The binder covers a face of β-strands and neighbouring loops on a THUMP domain-containing protein from Nitrososphaerota. This surface mixes aromatic and aliphatic side chains with charged and polar ones. The binder is a 90-residue minibinder. All structures and binding effects described here are computed, not measured.

Target sequence: MNSGRKEKDLSKKLISLDLDEGIRIEHQSQPKKLFINRNACGNFVAQLIDKEKNQNSEINNIQYFSSDVEVLEYVKSRFNKNFSISLY

Starting binder sequence: SGERFPLPDIPFIRYAAEDFPLSDEVRRNLKALKEALKRVSRQRPETDDELYEALERELGEERFRDVLKTLEEVKDLIRRDPEYKNVFPQ

Structure prediction before any mutation:
């Protein structure tokens, strides 16, 4: 269960995320990306780009979360441990 | 303030634009937006309306309109890519 350091690093970045900042998460081997930003209300907006899933066109790939914990669970469910993190 | 542009789109459009070819004019307008947003975030706006009002004050009405037009053009470019079809807020 313990993802270790990468999860802690992501959590710290999420907690400190400002309105002009965002997080880009890329799967290391699959064509999937996740963009995470924070709206003015303080909620996280997570937008998933997944080639296979988006081609079905009926799936909403936008999720809203009120806490960093929810975002971490979402990242684990979609990427498990196979991702890299970029800040911008 | 009416619905000028869904504000969750702004950070996403700026970051996703790295995956798309953009003209020099568009890049300059996105840079101006980035600099304005950086200054506005220090004001700690609590709603999308407050953020819009602060951005308009920072850029001025004419420049703000040009920036919003640029955002719409980039949004349309991104939406043409099937990978990005359903990732914009409503």
């Amino acid at each position: 269960m313990n993802s270790g350091r990468k999860e802690k690093d992501l959590s710290k970045k999420l907690i400190s995320l400002d309105l002009d900042e965002g997080i880009r998460i890329e799967h290391q081997s699959q064509p999937k990306k996740l963009f995470i930003n924070r709206n003015a209300c303080g909620n996280f907006v997570a937008q998933l780009i997944d080639k296979e899933k988006n081609q079905n066109s009926e799936i909403n790939n936008i999720q809203y979360f009120s806490s960093d914990v929810e975002v971490l669970e979402y990242v684990k469910s979609r990427f498990n441990k196979n991702f890299s993190i970029s800040l911008y | 303030s009416g619905e000028r542009f869904p504000l969750p789109d702004i950070p996403f459009i700026r970051y996703a634009a790295e995956d798309f070819p953009l003209s020099d004019e568009v890049r300059r307008n996105l840079k101006a937006l980035k600099e304005a947003l950086k200054r506005v975030s220090r004001q700690r706006p609590e709603t999308d309306d407050e953020l819009y009002e602060a951005l308009e004050r920072e850029l001025g009405e004419e420049r703000f309109r040009d920036v919003l037009k640029t955002l719409e053009e980039v949004k349309d470019l991104i939406r043409r890519d099937p990978e990005y079809k359903n990732v914009f807020p409503q």

Every change is made in the binder, and each mutant is compared with the parent sequence, meaning the best design so far.

The first mutant is Phe12Leu/Arg44Val. Phe12, in the first helix, rests against the target's Phe35 and Gln47, while Arg44, in a loop, forms a salt bridge with the target's Asp18. Predicted binding strength seems lower than for the parent sequence, which is kept. The mutant has no reliable modelled placement, and the effects of the two changes cannot be separated.

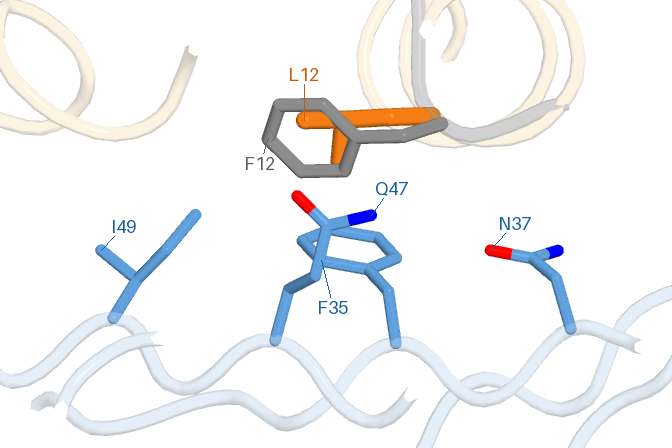
Phe12Leu near the target's Phe35, Asn37, Gln47 and Ile49, with the old side chain gray, the new one orange and target residues blue. The close-ups each come from a single predicted structure, whose polar contacts are dashed; the description keeps to bonds found in a majority of the models.

Pro11Phe replaces a first-helix proline that lies against the target's Asn37. The expectation is that it strengthens binding, and it is carried forward. Phe11 keeps that contact. The binder's Tyr15 now reaches Asn37 too, and its Lys34 and Glu83 gain polar contacts with the target's Asp20 and Lys33 respectively, while Pro8 and Asn86 lose contacts. Removing a proline may let the helix settle better, and the ring offers more packing surface.

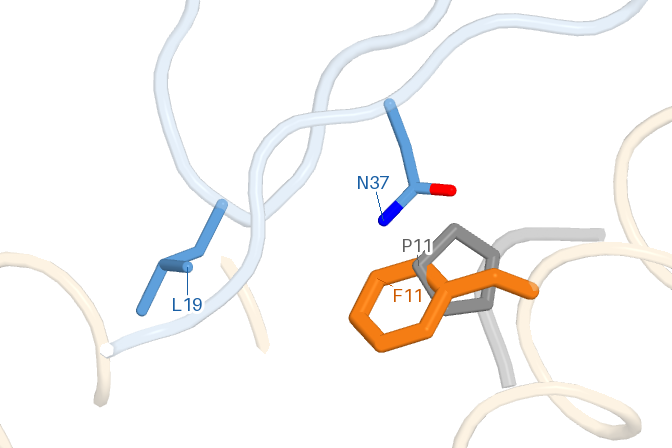
Pro11Phe beside the target's Leu19 and Asn37.

In Lys34Glu/Glu46Met/Asn86Ser, the second-helix Lys34 starts with a salt bridge and a hydrogen bond to the target's Asp20. The loop residues Glu46 and Asn86 only graze the target, near Ala40 and Ser57 respectively. Introducing these changes is predicted to lower binding sharply, so they are dropped. No dependable complex emerges. A glutamate could repel Asp20, but that change is not tested alone.

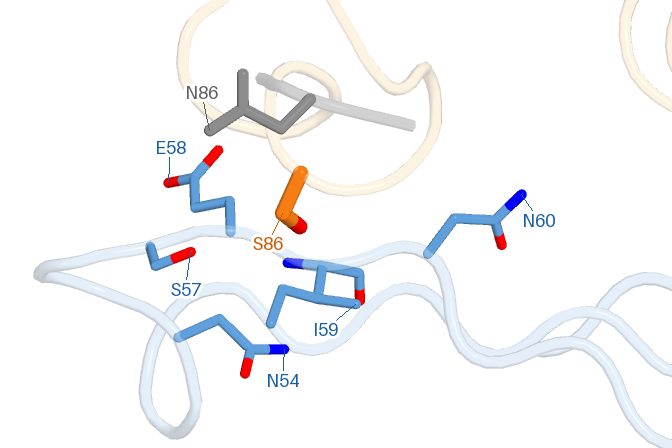
Asn86Ser laid onto the parent's pose, near the target's Asn54 and Ser57 to Asn60.

Leu51Val shortens a third-helix side chain that packs against the target's Leu19. By prediction, this mutant probably binds more strongly, and it becomes the parent sequence. Val51 still meets Leu19, so the contacts do not explain the gain, although a smaller hydrophobic group may fit more comfortably.

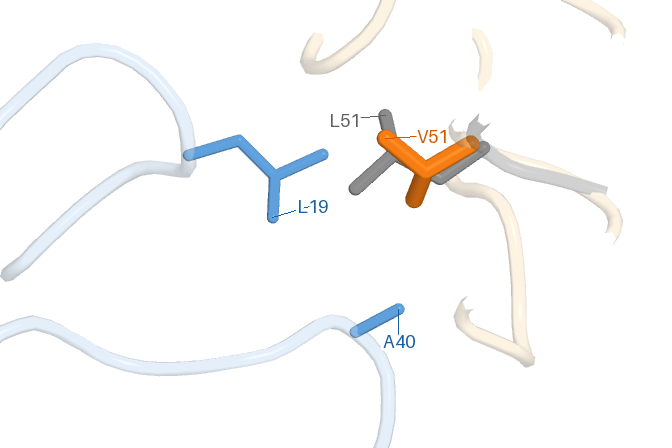
Leu51Val with the target's Leu19 and Ala40.

Phe12Leu/Glu46Lys changes a ring now touching the target's Phe35, Gln47 and Ile49, along with a glutamate at the fringe of its Ala40 and Cys41. Computed binding strength seems higher than the parent's, and both changes are kept. Leu12 packs only against Phe35, and Lys46 stays peripheral. The binder's Pro8 gains a backbone hydrogen bond to the target's Gln47 and packs against its Ile62. The smaller leucine may let the helix sit closer, though neither change is isolated.

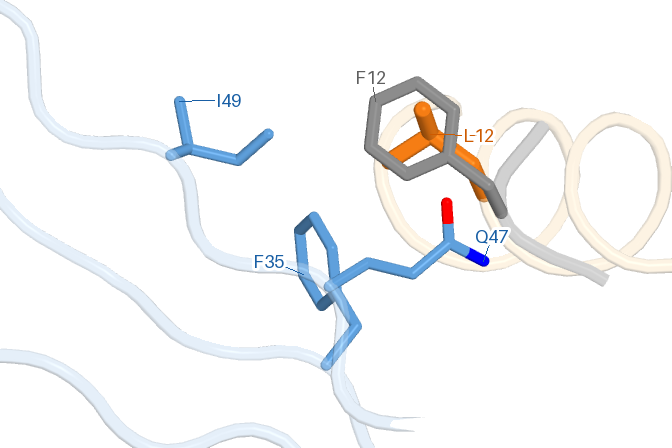
Phe12Leu facing the target's Phe35, Gln47 and Ile49.

Arg14Lys alters a first-helix residue that donates a hydrogen bond to the backbone of the target's Asp20. The change is expected to weaken binding and is discarded. Lys14 keeps the bond, while nearby the binder's Ser41 replaces Lys34 as a partner of Asp20. These shifts give no clear reason for the loss.

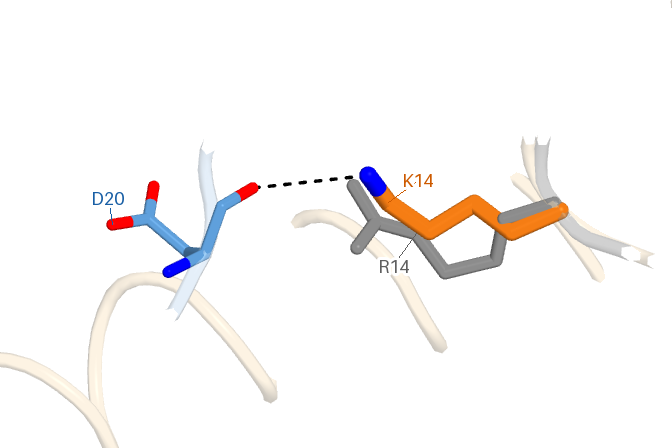
Arg14Lys next to the target's Asp20.

Lys46Ala trims a loop side chain that just brushes the target's Ala40 and Cys41. Introducing it is predicted to leave binding intact, and the parent stands. Alanine is equally peripheral. The positive charge therefore appears dispensable, which suggests that the earlier gain came from Leu12 or from removing the glutamate.

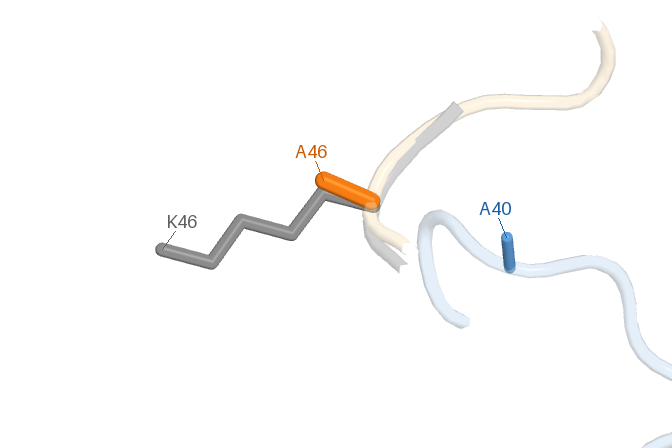
Lys46Ala near the target's Ala40.

Lys85Gln falls in the binder's final loop, where the backbone of Lys85 hydrogen-bonds to the target's Asn54. In the model, the mutant probably binds about as strongly, and it is not adopted. Gln85 only skims Asn54 and the adjacent Gln55, so the lost bond seems to matter little.

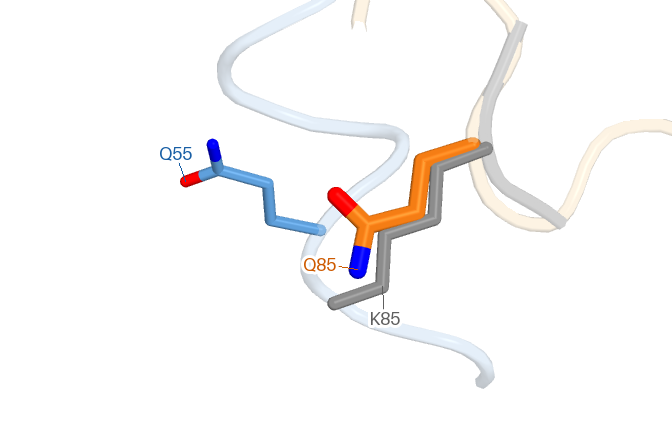
Lys85Gln near the target's Gln55.

Pro8Tyr puts a large ring where proline packs against the target's Ile62 and makes a backbone hydrogen bond to its Gln47. Modelled binding strength seems lower than for the parent, so proline stays. Tyr8 keeps both contacts and adds packing on Gln47, but the binder's Ala16 leaves the target's Phe35, and its Lys34 leaves Asp20. The extra bulk may push the helix out of position.

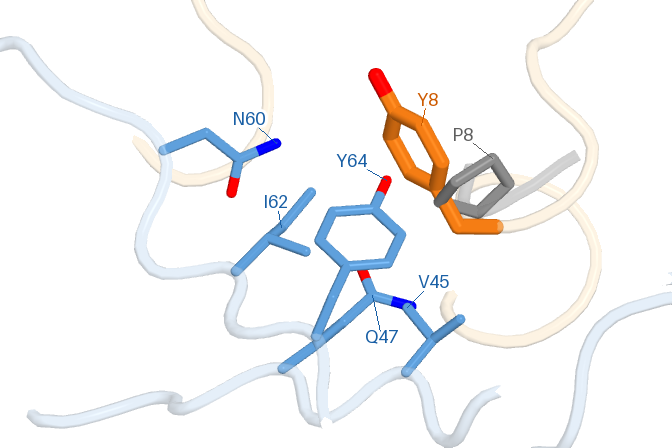
Pro8Tyr among the target's Val45, Gln47, Asn60, Ile62 and Tyr64.

Pro8Ile/Phe11Asn/Lys46Met changes the same proline, the ring lying on the target's Asn37, and the peripheral loop lysine. The prediction is that this greatly weakens binding, and none of it is retained. Ile8 packs against the target's Val45, Gln47 and Ile62, Asn11 still meets Asn37, and Met46 forms a backbone hydrogen bond with Ala40. The added contacts do not explain the drop. Crowding at position 8 or loss of the ring could contribute.

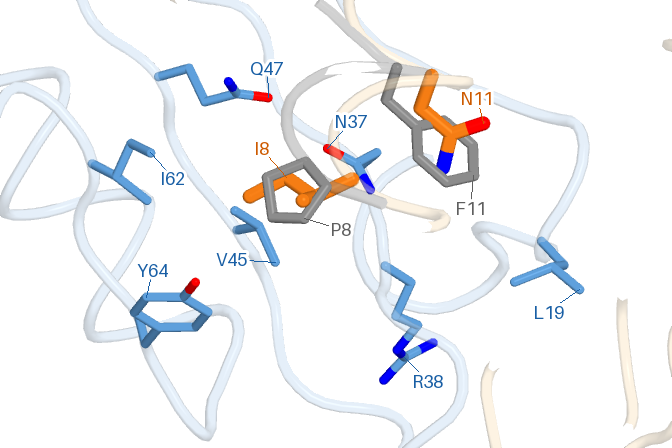
Pro8Ile and Phe11Asn with target residues including Asn37, Val45, Gln47 and Ile62.

Leu37Glu places a charge in the second helix, where leucine packs against the target's Leu19 and Asp20. Introducing it is expected to lower binding steeply, and leucine is kept. Glu37 touches only Asp20, while the binder's Lys34 loses its bonds to that residue and Ala16 comes off the target's Phe35. Repulsion between neighbouring carboxylates is a likely cause.

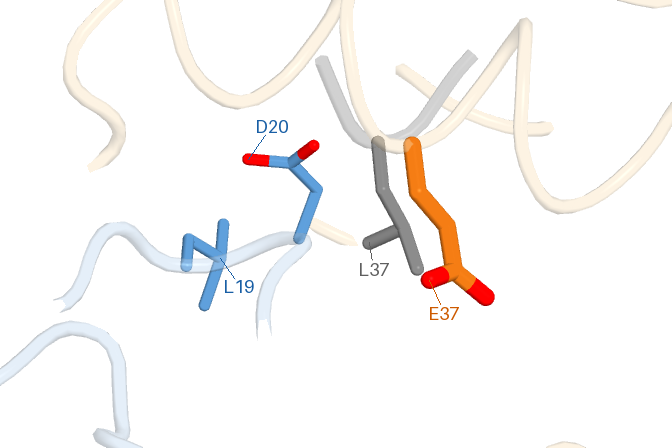
Leu37Glu against the target's Leu19 and Asp20.

Arg14His/Glu83Asp replaces the arginine bonded to the backbone of the target's Asp20 and a loop glutamate paired with its Lys33. The mutant probably binds as strongly as the parent, going by the prediction, and is set aside. His14 has no stable target contact, and Asp83 trades the salt bridge for a backbone hydrogen bond to the target's Asn54. Neither original interaction appears essential, though a new bond from the binder's Ser41 to Asp20 may compensate.

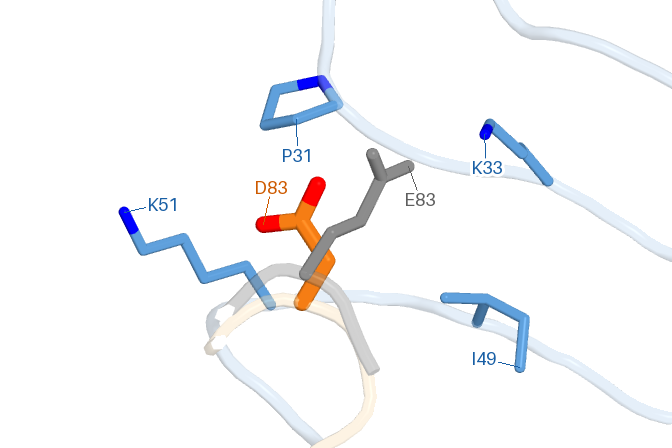
Glu83Asp near the target's Pro31, Lys33, Ile49 and Lys51.

Asp19Glu/Lys34Arg/Lys85Phe involves the first-helix Asp19, which forms salt bridges with the target's Arg24 and Lys33. It also replaces the lysines bonded to the target's Asp20 and Asn54. Predicted binding strength seems far below the parent's, and the mutant is dropped. It has no trustworthy bound arrangement. Side-chain length may matter at positions 19 and 34 even with charge preserved, but the new phenylalanine could equally be responsible.

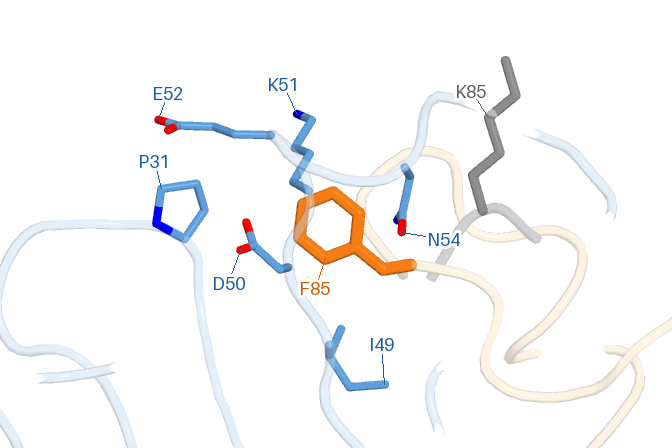
Lys85Phe laid onto the parent's pose, near the target's Pro31, Ile49 to Glu52 and Asn54.

Phe11Lys/Leu37Met replaces the ring on the target's Asn37 and the leucine on its Leu19 and Asp20. The expectation is that binding is roughly unchanged, so the parent remains. Lys11 still packs on Asn37, and hydrogen-bonds to it and to the backbone of the target's Leu19 and Arg38. Met37 touches only Asp20. The new polar bonds may offset lost packing, so a ring is apparently not the only option at position 11.

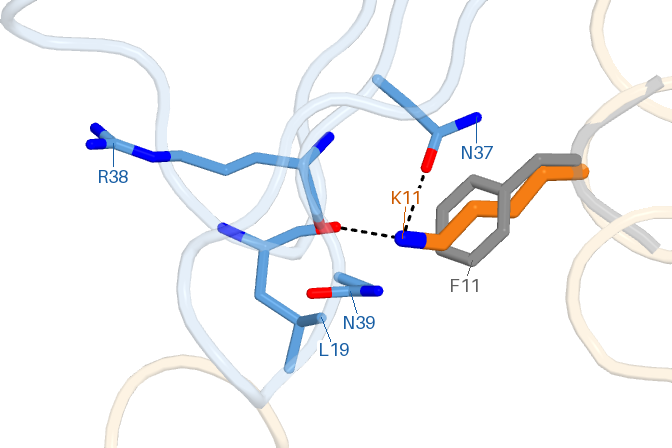
Phe11Lys with the target's Leu19, Asn37, Arg38 and Asn39.

Pro8Thr/Arg14Met/Glu18Lys lies wholly in the first helix. Pro8 contacts the target's Gln47 and Ile62, Arg14 bonds to its Asp20 backbone, and Glu18 rests on its Tyr88. Introducing these changes is predicted to raise binding, and all are carried forward. Thr8 preserves the proline's contacts, Met14 has no lasting target partner, and Lys18 hardly reaches the target's Arg24 and Tyr88. The binder's Ser41 takes over from Lys34 at Asp20, and its Pro45 packs on the target's Leu19. A similar exchange at Asp20 accompanies Arg14Lys, so it cannot explain the gain by itself, and no single change can be credited.

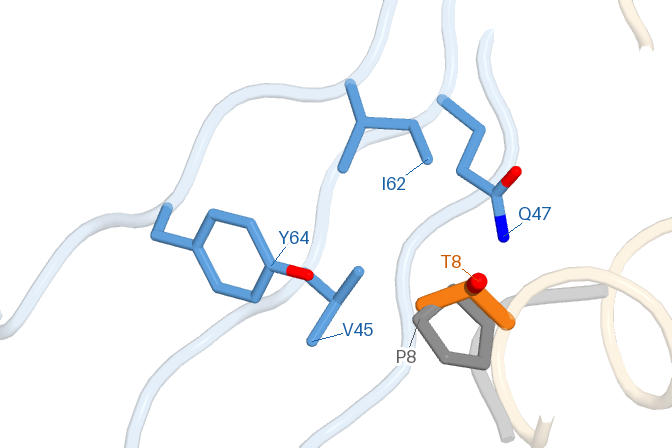
Pro8Thr among the target's Val45, Gln47, Ile62 and Tyr64.

Leu37Ile reshapes a side chain that now packs only against the target's Asp20. According to the model, the mutant probably binds about as strongly, and leucine stays. Ile37 makes the same contact, suggesting that an uncharged, hydrophobic group matters more here than its branching.

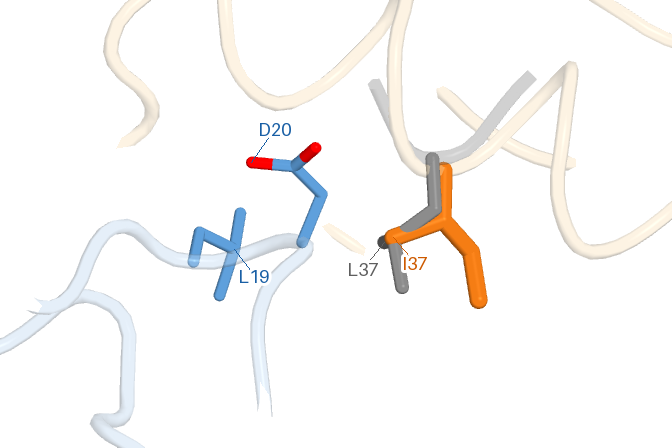
Leu37Ile beside the target's Leu19 and Asp20.

Pro45Lys/Thr47Arg changes the loop after the second helix, where Pro45 packs against the target's Leu19 and Thr47 lightly touches its Ala40. Computed binding strength seems much lower than for the parent, which is kept. The mutant cannot be placed with confidence. Losing the proline could loosen the loop, and long charged side chains may suit this nonpolar spot poorly, but the changes are not tested separately.

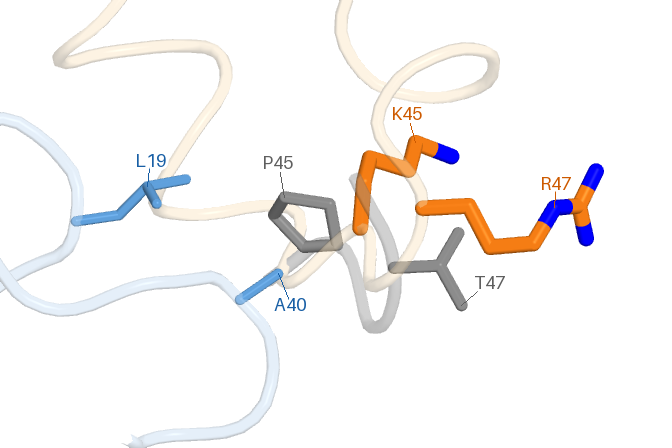
Pro45Lys and Thr47Arg laid onto the parent's pose, near the target's Leu19 and Ala40.

The best design overall carries Pro8Thr/Pro11Phe/Phe12Leu/Arg14Met/Glu18Lys/Glu46Lys/Leu51Val. It is predicted to bind far better than the starting design, with a confidently modelled interface.

Final binder sequence: SGERFPLTDIFLIMYAAKDFPLSDEVRRNLKALKEALKRVSRQRPKTDDEVYEALERELGEERFRDVLKTLEEVKDLIRRDPEYKNVFPQ

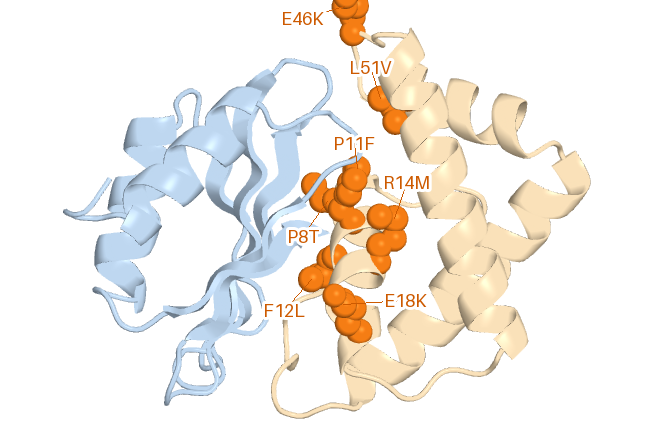
The whole final complex, with the target pale blue, the binder pale orange and side chains that differ from the start as orange spheres.

For this target, the predictions favor a helix laid across the strands. The binder's Leu12, Tyr15 and Ala16 cover the target's Phe35, with Tyr15 also reaching Gly22 and Tyr88, although positions 15 and 16 are never varied. Position 11 suits a long or large side chain against the target's Asn37, and position 8 a compact one beside its Gln47 and Ile62. The binder's Asp19 supplies a negative charge for the target's Arg24 and Lys33.

At the target's Leu19 and Asp20, the predictions favor small hydrophobic residues such as the binder's Pro45 and Val51, a hydrogen-bonding Ser41, and an uncharged, hydrophobic position 37. The binder's Tyr84 and Val87 cover the target's Ile49, while positions 46 and 85 tolerate some substitution. The clearest things to avoid are an acidic residue at position 37 and a bulky ring at position 8. Changes at positions 19, 34, 45 and 47 also call for caution, though they are tested only in combination.